# Reshaping a nanobody against an HD domain-containing protein

The target, an HD domain-containing protein from Eubacteriales: MDKLLDLTRDFDAAKAAFEAYLDEYDRADDKIHLKIVHTYGVVDASEDIARRMGLDEEDVQLAKVIGLLHDIGRFEQIRRFDSFEPGTM

The starting nanobody binder, numbered sequentially like the target: EVQLVESGGGLVQAGESLRLSCAASGSTSDIIQFGWYRQPPGKQREGVAAILLFVLTNYAESVKGRFAISKANAKNTVYLQMNSLRPEDTAVYYCKVQTIYGEYWGQGTQVTVSS

Structure prediction before any mutation:
């Protein structure tokens, strides 16, 4: 019932929230697209490291969520930067 | 270690609003998520709202559109704005903080909504 609320221990729920968050952004923008690709690359690396460390499944989920969200502020930064550029109007 | 201070609970009438606050202190640089949980009388503790890295929010279906979790101006502090309160929102409300090393809970604050 409450699994979608605990975003740190449920990567699938955290991913769903992250993807909904991204709906506000233009995924076809090159910088946004690149950041998304990098984000999921970090998720995969974080999972691999956590499993090599022998962490249990809950901590593997946590490592993946940290990877998913480590650059979350960059999406708004990219959008805001484009908004302030006079030549991009 | 992280210490949590909750405040803002009380007795209100149905339809009114309350704002809960949770301030974290101590080793706060490792905080990943703030969450609000509640325990209604005679029931299991249940999730209400969460905010991950002060950016991503999620809500229990029963409170969507009525409750909002947000970052306060004060460092490592979140609010739970509770609007259109109903008697079934009566519970002890707990703040939870998740870090990469563990989780920490507040002592709870009582919210009572009379009809």

All structures and binding changes here come from computational predictions, not measurements.

## 1. Any binding benefit from isoleucine in place of both Leu56 and Tyr59?

No predicted benefit and no harm, so the starting design stays. In the binder's CDR2 loop, Ile56 settles against the target's Ala17, which leucine only grazed. Position 59 just brushes the target's Leu5 either way. Keeping 56 hydrophobic and similar in size seems tolerable.

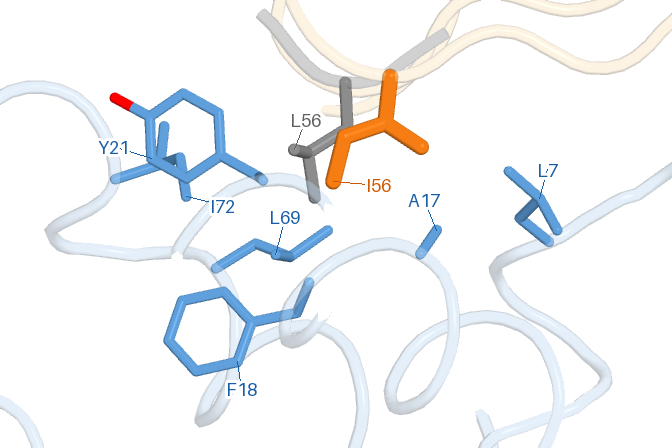
Isoleucine (orange) in place of the binder's Leu56 (gray), with target residues including Ala17, Phe18 and Tyr21 in blue. Only one of the repeated predictions is pictured each time, with dashes for its possible hydrogen bonds; only those that persist from model to model count as bonds in the text.

## 2. With leucine in place of Ile32 and phenylalanine in place of Leu53, does the nanobody bind less well?

No, it is predicted to bind better, and both replacements carry forward. Leu32, in CDR1, keeps the target's Thr8 and adds Ile66. Phe53, in CDR2, keeps the target's Leu69 and trades Ile72 for Ile66. Fuller coverage of this hydrophobic helix may outweigh some lost hydrogen bonds nearby, though neither replacement can take sole credit.

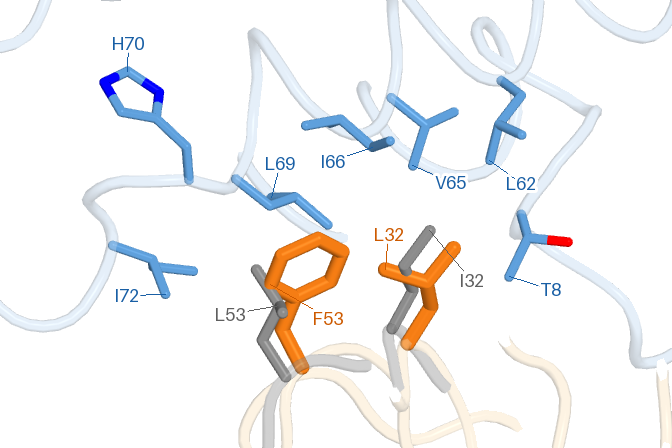
Leucine at 32 and phenylalanine at 53, near the target's Thr8, Ile66 and Leu69.

## 3. Would tyrosine in place of Leu52, with serine in place of Leu56, mature affinity?

No, predicted affinity erodes sharply, and no reliable bound arrangement emerges. The binder's Leu52 lay against the target's Leu7 and Leu69, while Leu56 covered Ala17, Phe18, Tyr21, Leu69 and Ile72. Tyrosine may be too bulky for the first site, and serine too small and polar for the second.

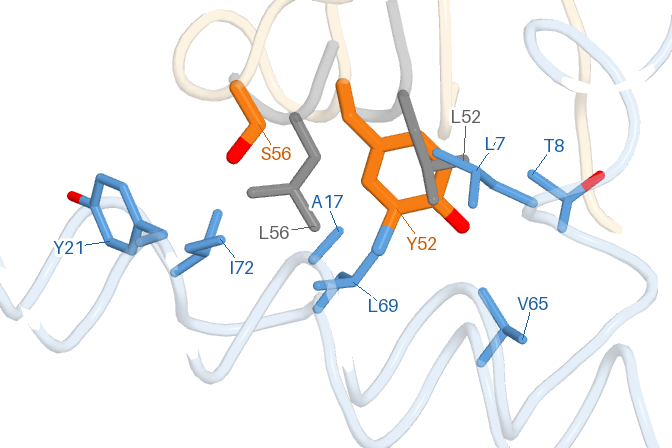
Tyrosine at 52 and serine at 56, with the target's Leu7, Ala17, Tyr21 and Leu69.

## 4. Does binding gain anything from isoleucine in place of Phe53?

Nothing: it is a predicted liability. Ile53 still meets the target's Leu69 but swaps Ile66 for Ile72, which the binder's Val55 stops touching. Both side chains are hydrophobic, so the branched shape probably fits here less well than the flat ring.

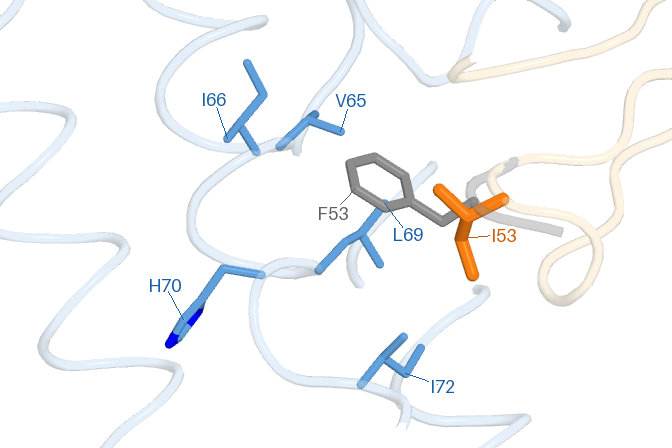
Isoleucine at 53, beside the target's Ile66, Leu69 and Ile72.

## 5. Is binding weaker with arginine in place of Leu56 and glutamine in place of Asn58?

Yes, far weaker in the prediction, which cannot place the binder with confidence. Arginine brings a charge to the hydrophobic patch Leu56 covered, plausibly a costly mismatch. Glutamine also lengthens a side chain that rested on the target's Leu5, and its share of the loss is unknown.

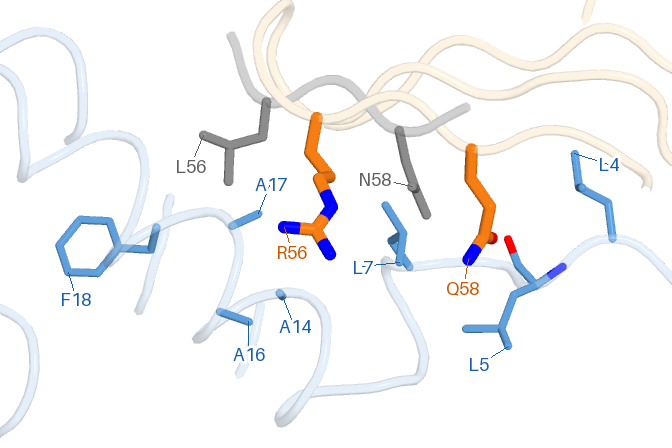
Arginine at 56 and glutamine at 58, near the target's Leu5, Ala17 and Phe18.

## 6. Do phenylalanine in place of Leu52 and leucine in place of Tyr59 improve affinity?

No, modelled affinity falls. Phe52 keeps the target's Leu7 but exchanges Leu69 for Thr8, while position 59 loses its faint touch on Leu5. The binder's Leu32 leaves Thr8, and Gln33 loses its hydrogen bond to the target's Leu7 backbone. The ring may be crowding CDR1.

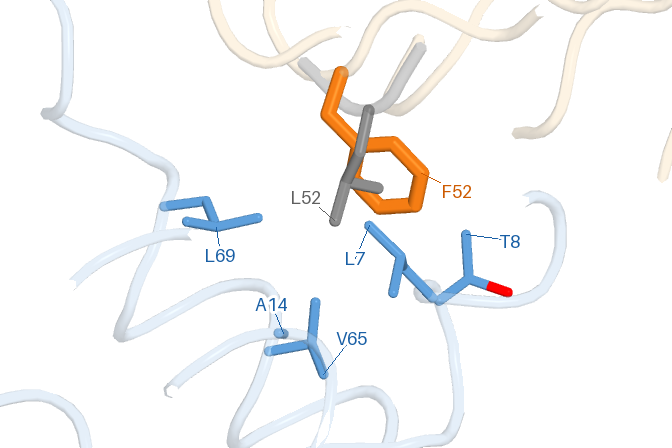
Phenylalanine at 52, among the target's Leu7, Thr8 and Leu69.

## 7. Is there a benefit from isoleucine in place of Ala50 with phenylalanine in place of Leu52?

None, as the pair is predicted to hurt binding. In CDR2, Ile50 meets the target's Leu4 where alanine met Leu5. Phe52 retains the target's Leu69 this time, but again reaches Thr8 as the binder's Leu32 leaves it. Gln33 loses its bonds to the target's backbone. The recurrence suggests that a ring at 52 displaces useful neighbors.

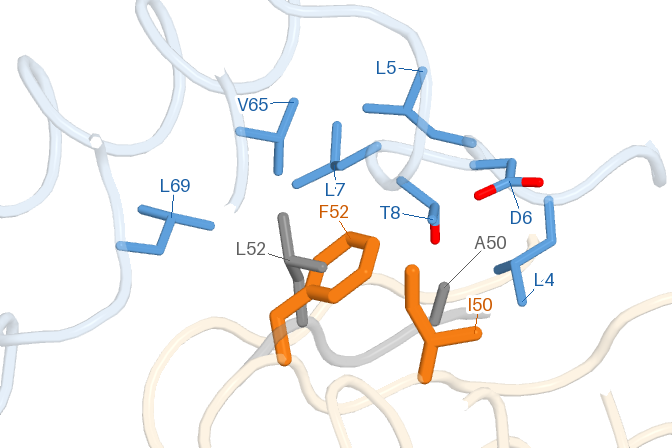
Isoleucine at 50 and phenylalanine at 52, by the target's Leu4, Leu7, Thr8 and Leu69.

## 8. Does the variant with leucine in place of Phe53 and arginine in place of Asn58 bind less well?

Yes, less well by prediction. Like isoleucine before it, Leu53 moves from the target's Ile66 to Ile72, and the binder's Val55 loses Ile72. Arg58 lies on the target's Leu7 instead of Leu5. The repeated pattern hints that branched side chains sit awkwardly at 53, though arginine may contribute too.

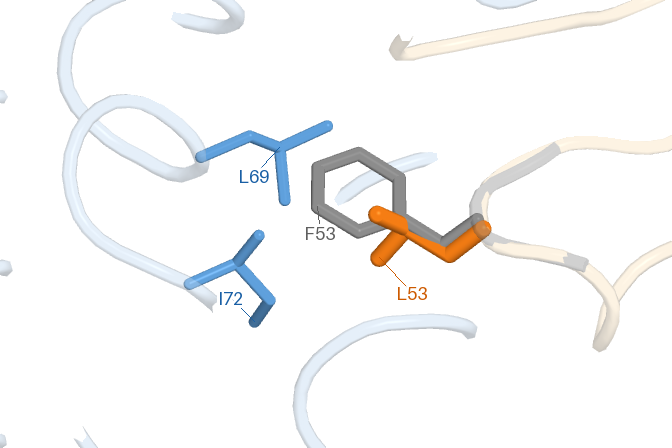
Leucine at 53 near the target's Leu69 and Ile72, with the old binder laid onto the new pose.

## 9. Would histidine in place of Tyr59 count as affinity maturation?

No, computed affinity stays about flat, and tyrosine remains. Either ring only skims the target's Leu5, so this position probably contributes little. A new hydrogen bond from the binder's Asn58 to the target's Leu4 backbone brings no clear gain.

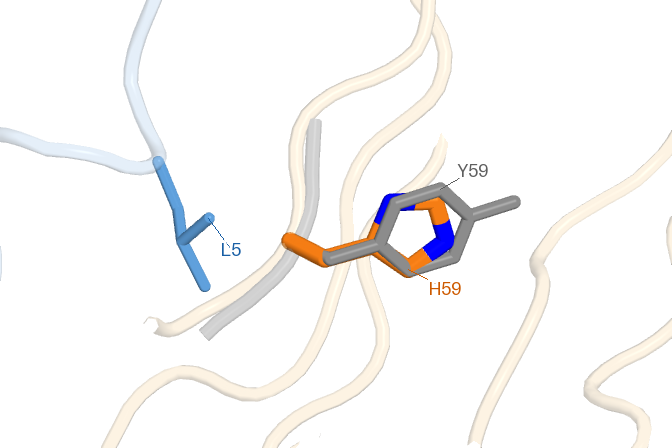
Histidine at 59, next to the target's Leu5.

## 10. Any binding benefit from glutamate in place of Leu52?

None, and the prediction marks it as a liability. Glu52 keeps the target's Leu7 but loses Leu69, and the binder's Gln33 gives up its bond to the Leu7 backbone. A carboxylate is costly to strip of water, and these hydrophobic neighbors offer little in return. Together with the aromatic variants, this suggests that 52 needs both leucine's size and its nonpolar character.

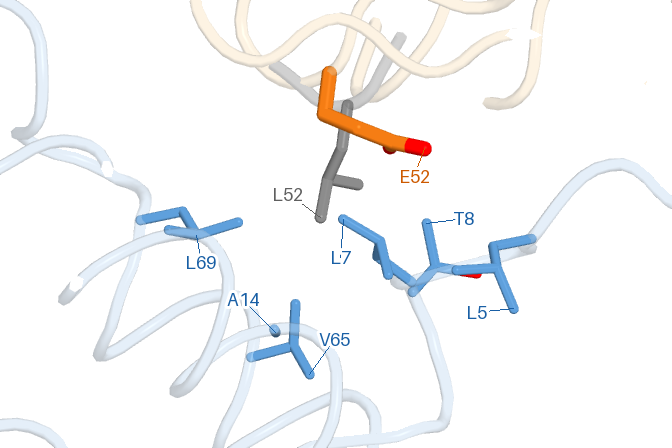
Glutamate at 52, with the target's Leu7, Val65 and Leu69.

## 11. With asparagine in place of Ala50 and tyrosine in place of Leu56, is binding weaker?

Yes, it is predicted to weaken, and the binder shifts on the target. Asn50 hydrogen-bonds to the target's Leu5 backbone, and Tyr56 to the backbone of Ala17 and Tyr21. However, position 56 loses the target's Phe18, Leu69 and Ile72, and Gln33 trades its backbone bonds for one to the target's Asp6. The new polar contacts apparently cannot repay what is lost.

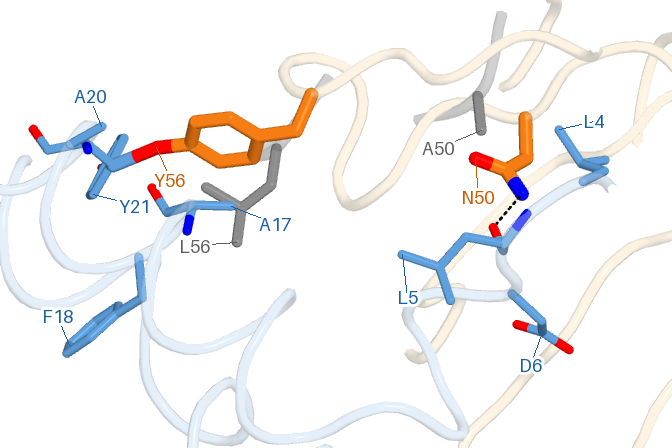
Asparagine at 50 and tyrosine at 56, near the target's Leu5, Ala17 and Tyr21.

## 12. Would aspartate in place of Gln33, with tyrosine in place of Asn58, mature affinity?

No, predicted affinity drops steeply, with no dependable docking. The binder's Gln33 had hydrogen-bonded to the target's Leu5 and Leu7 backbone and rested on Thr8. Aspartate is shorter, lacks the amide donor and may be repelled by the target's Asp6. Tyrosine's bulk at 58 could also be responsible.

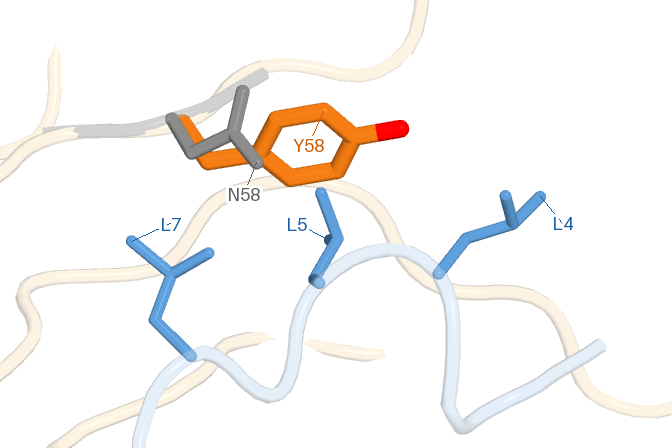
Tyrosine at 58 near the target's Leu4, Leu5 and Leu7, with the variant laid onto the earlier design's pose.

## 13. Does binding gain anything from asparagine in place of Gln98?

Yes, there is a predicted benefit, and Asn98 joins the best design so far. In CDR3, glutamine leaned on the target's Thr8, whereas asparagine hydrogen-bonds to Asp6. The backbone of the binder's Thr99 and Ile100 also gains bonds to the target's Arg9. The shorter amide seems to let CDR3 settle along this polar loop.

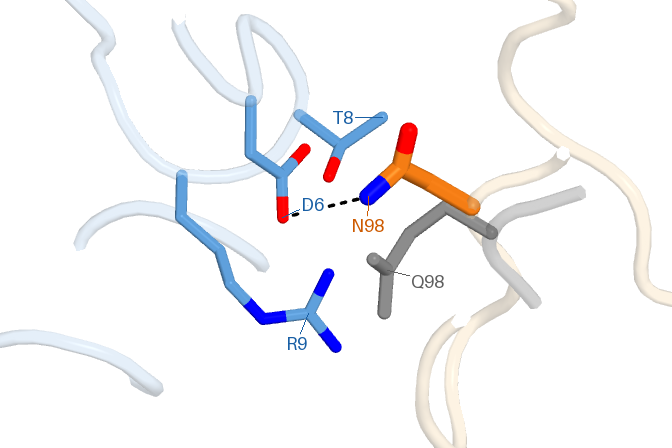
Asparagine at 98, beside the target's Asp6, Thr8 and Arg9.

## 14. Does the nanobody bind less well with alanine in place of Asn58?

No, it is expected to bind about as well, and asparagine stays. By now Asn58 only brushes the target's Leu4 and Leu7, and alanine similarly grazes Leu5 and Leu7. The amide looks dispensable in this design.

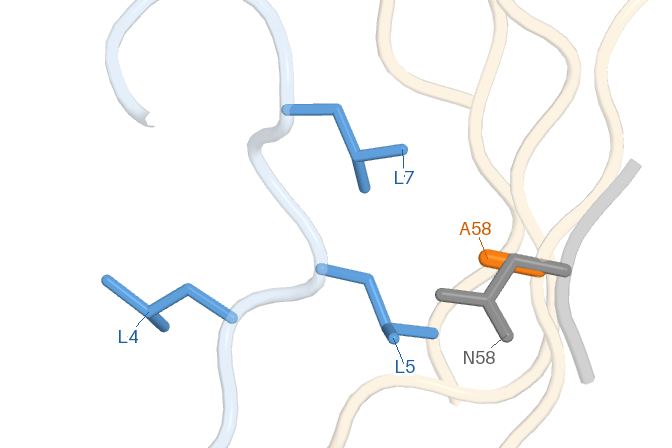
Alanine at 58, near the target's Leu4, Leu5 and Leu7.

## 15. Is lysine in place of Ile100 an affinity-maturing change?

No, modelled affinity holds level, so isoleucine is kept. Both residues bond to the target's Arg9 through the binder's backbone. That probably explains why such different side chains are interchangeable here.

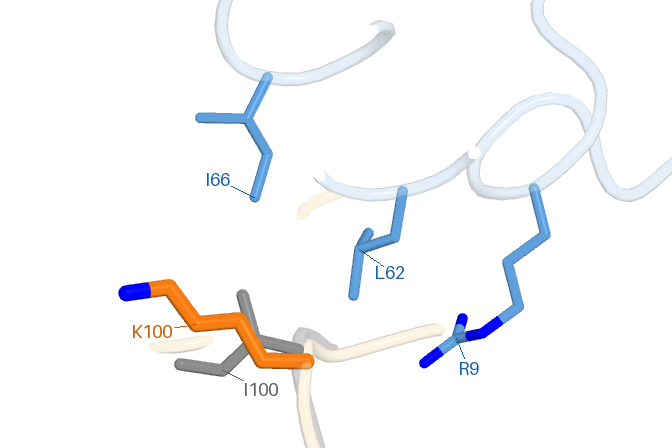
Lysine at 100, with the target's Arg9, Leu62 and Ile66.

## 16. Any benefit from glycine in place of Phe53 and threonine in place of Tyr101?

Yes, binding is predicted to improve, and both are adopted. Gly53 gives up the ring's packing and only skims the target's Leu69 and Ile72. Thr101, in CDR3, loses tyrosine's light touch on the target's Arg9. Meanwhile the binder's Leu52 gains the target's Ala14 and Val65, although Leu56 loses Leu69 and Ile72.

Glycine may let CDR2 seat Leu52 more deeply, a freedom that branched side chains would not offer. The contacts don't settle this, and threonine's part is not tested separately.

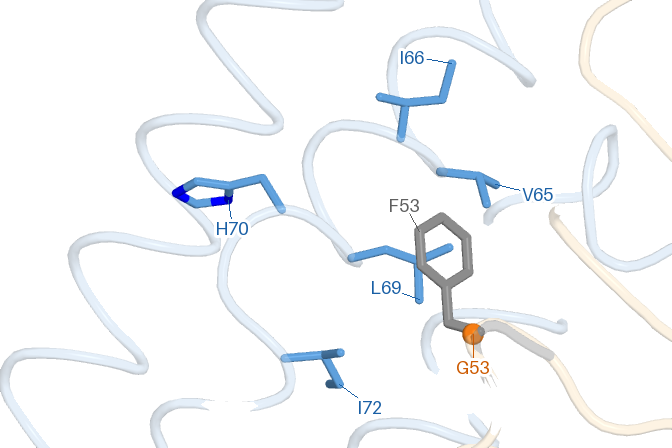
Glycine at 53, facing the target's Ile66, Leu69 and Ile72.

## 17. Is binding weaker with serine in place of both Gly102 and Glu103?

No, predicted binding is about the same, and neither is kept. These CDR3 positions make no lasting contact with the target before or after. The binder's Leu56 regains the target's Ile72, without evident benefit.

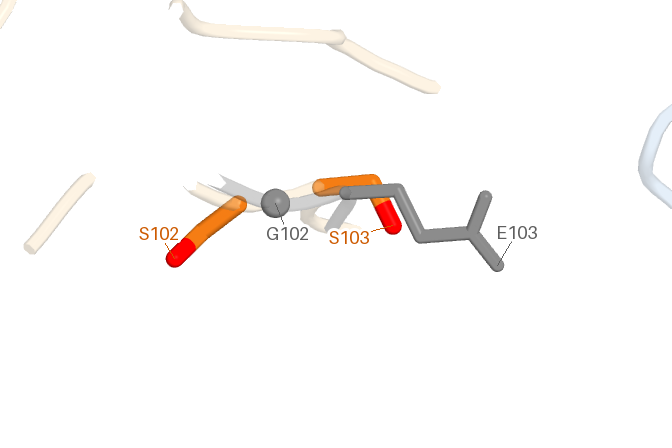
Serine at 102 and 103, with no target residue close enough to draw.

## 18. Would glutamate in place of Leu32, with phenylalanine in place of Ile100, mature affinity?

No, computed affinity falls a long way. Glu32 only grazes the target's Thr8 and Ile66, where leucine sat snugly. Phe100 loses both the backbone bond to the target's Arg9 and isoleucine's contact with Ile66. A charge probably suits this hydrophobic spot poorly, and the ring may dislodge CDR3, but their effects cannot be separated.

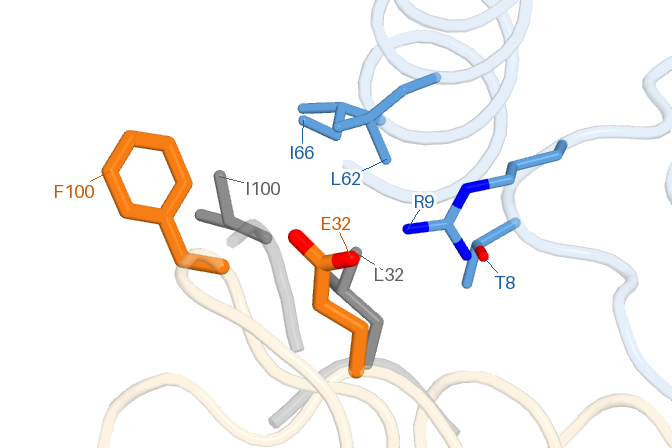
Glutamate at 32 and phenylalanine at 100, around the target's Thr8, Arg9 and Ile66.

## 19. Does binding benefit from isoleucine in place of Leu32 and tyrosine in place of Gly35?

No, the pair is a large predicted liability. Ile32 keeps the target's Thr8 and Ile66. Tyr35, at the end of CDR1, presses against the target's Asp6 and hydrogen-bonds to it, where glycine made no steady contact. The binder's Gln33 and Asn98 even gain bonds to the target's Thr8. These contacts don't explain the loss, though a large ring in a glycine's space could cause strain.

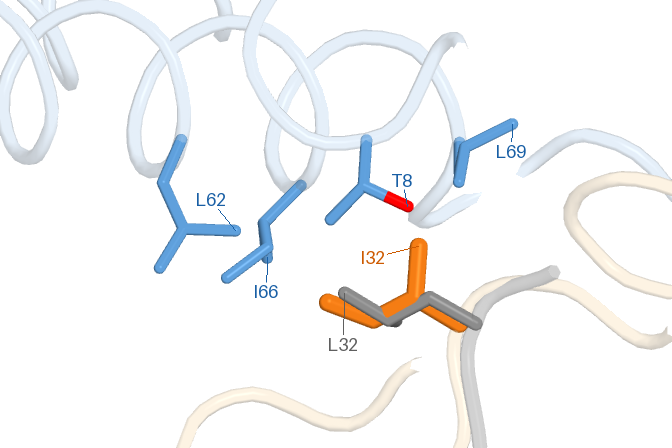
Isoleucine at 32, near the target's Thr8 and Ile66.

## What this target wants from a binder

The best design overall is variant 16, with leucine in place of Ile32, glycine in place of Leu53, asparagine in place of Gln98 and threonine in place of Tyr101. It is predicted to bind far better than the starting nanobody, with a confidently modelled interface.

Its sequence: EVQLVESGGGLVQAGESLRLSCAASGSTSDILQFGWYRQPPGKQREGVAAILGFVLTNYAESVKGRFAISKANAKNTVYLQMNSLRPEDTAVYYCKVNTITGEYWGQGTQVTVSS

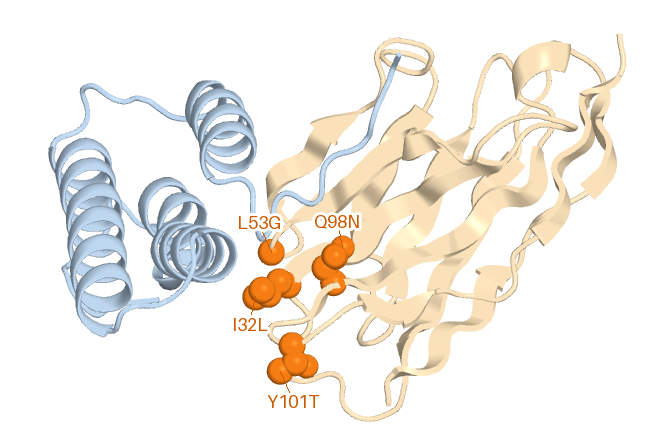
The final complex, with the target pale blue, the binder pale orange and side chains that differ from the start as orange spheres.

The predictions favor medium-sized hydrophobic side chains against the target's helices. In the binder, Leu52 fits among the target's Leu7, Ala14, Val65 and Leu69. Leu56 covers the target's Ala17, Phe18 and Tyr21, Val55 meets Tyr21 and Ile72, and Leu32 bridges Thr8 and Ile66.

Along the target's loop, they favor well-placed hydrogen bonds: glutamine at 33 for the Leu7 backbone, the shorter asparagine at 98, and the backbone of 99 and 100 for Arg9. Position 53 does best as glycine, at least alongside Thr101, and otherwise prefers phenylalanine to isoleucine. Positions 59, 102 and 103 appear permissive, 58 accepts alanine, and 100 accepts lysine.

The clearest things to avoid are a negative charge or a ring at 52. Paired replacements also argue, less directly, against acidic residues at 32 and 33, polar or charged ones at 56, and added bulk at 35, 50, 58 and, as a ring, at 100. Extra contacts alone are no guarantee of better predicted binding, especially when they unseat the ones already there.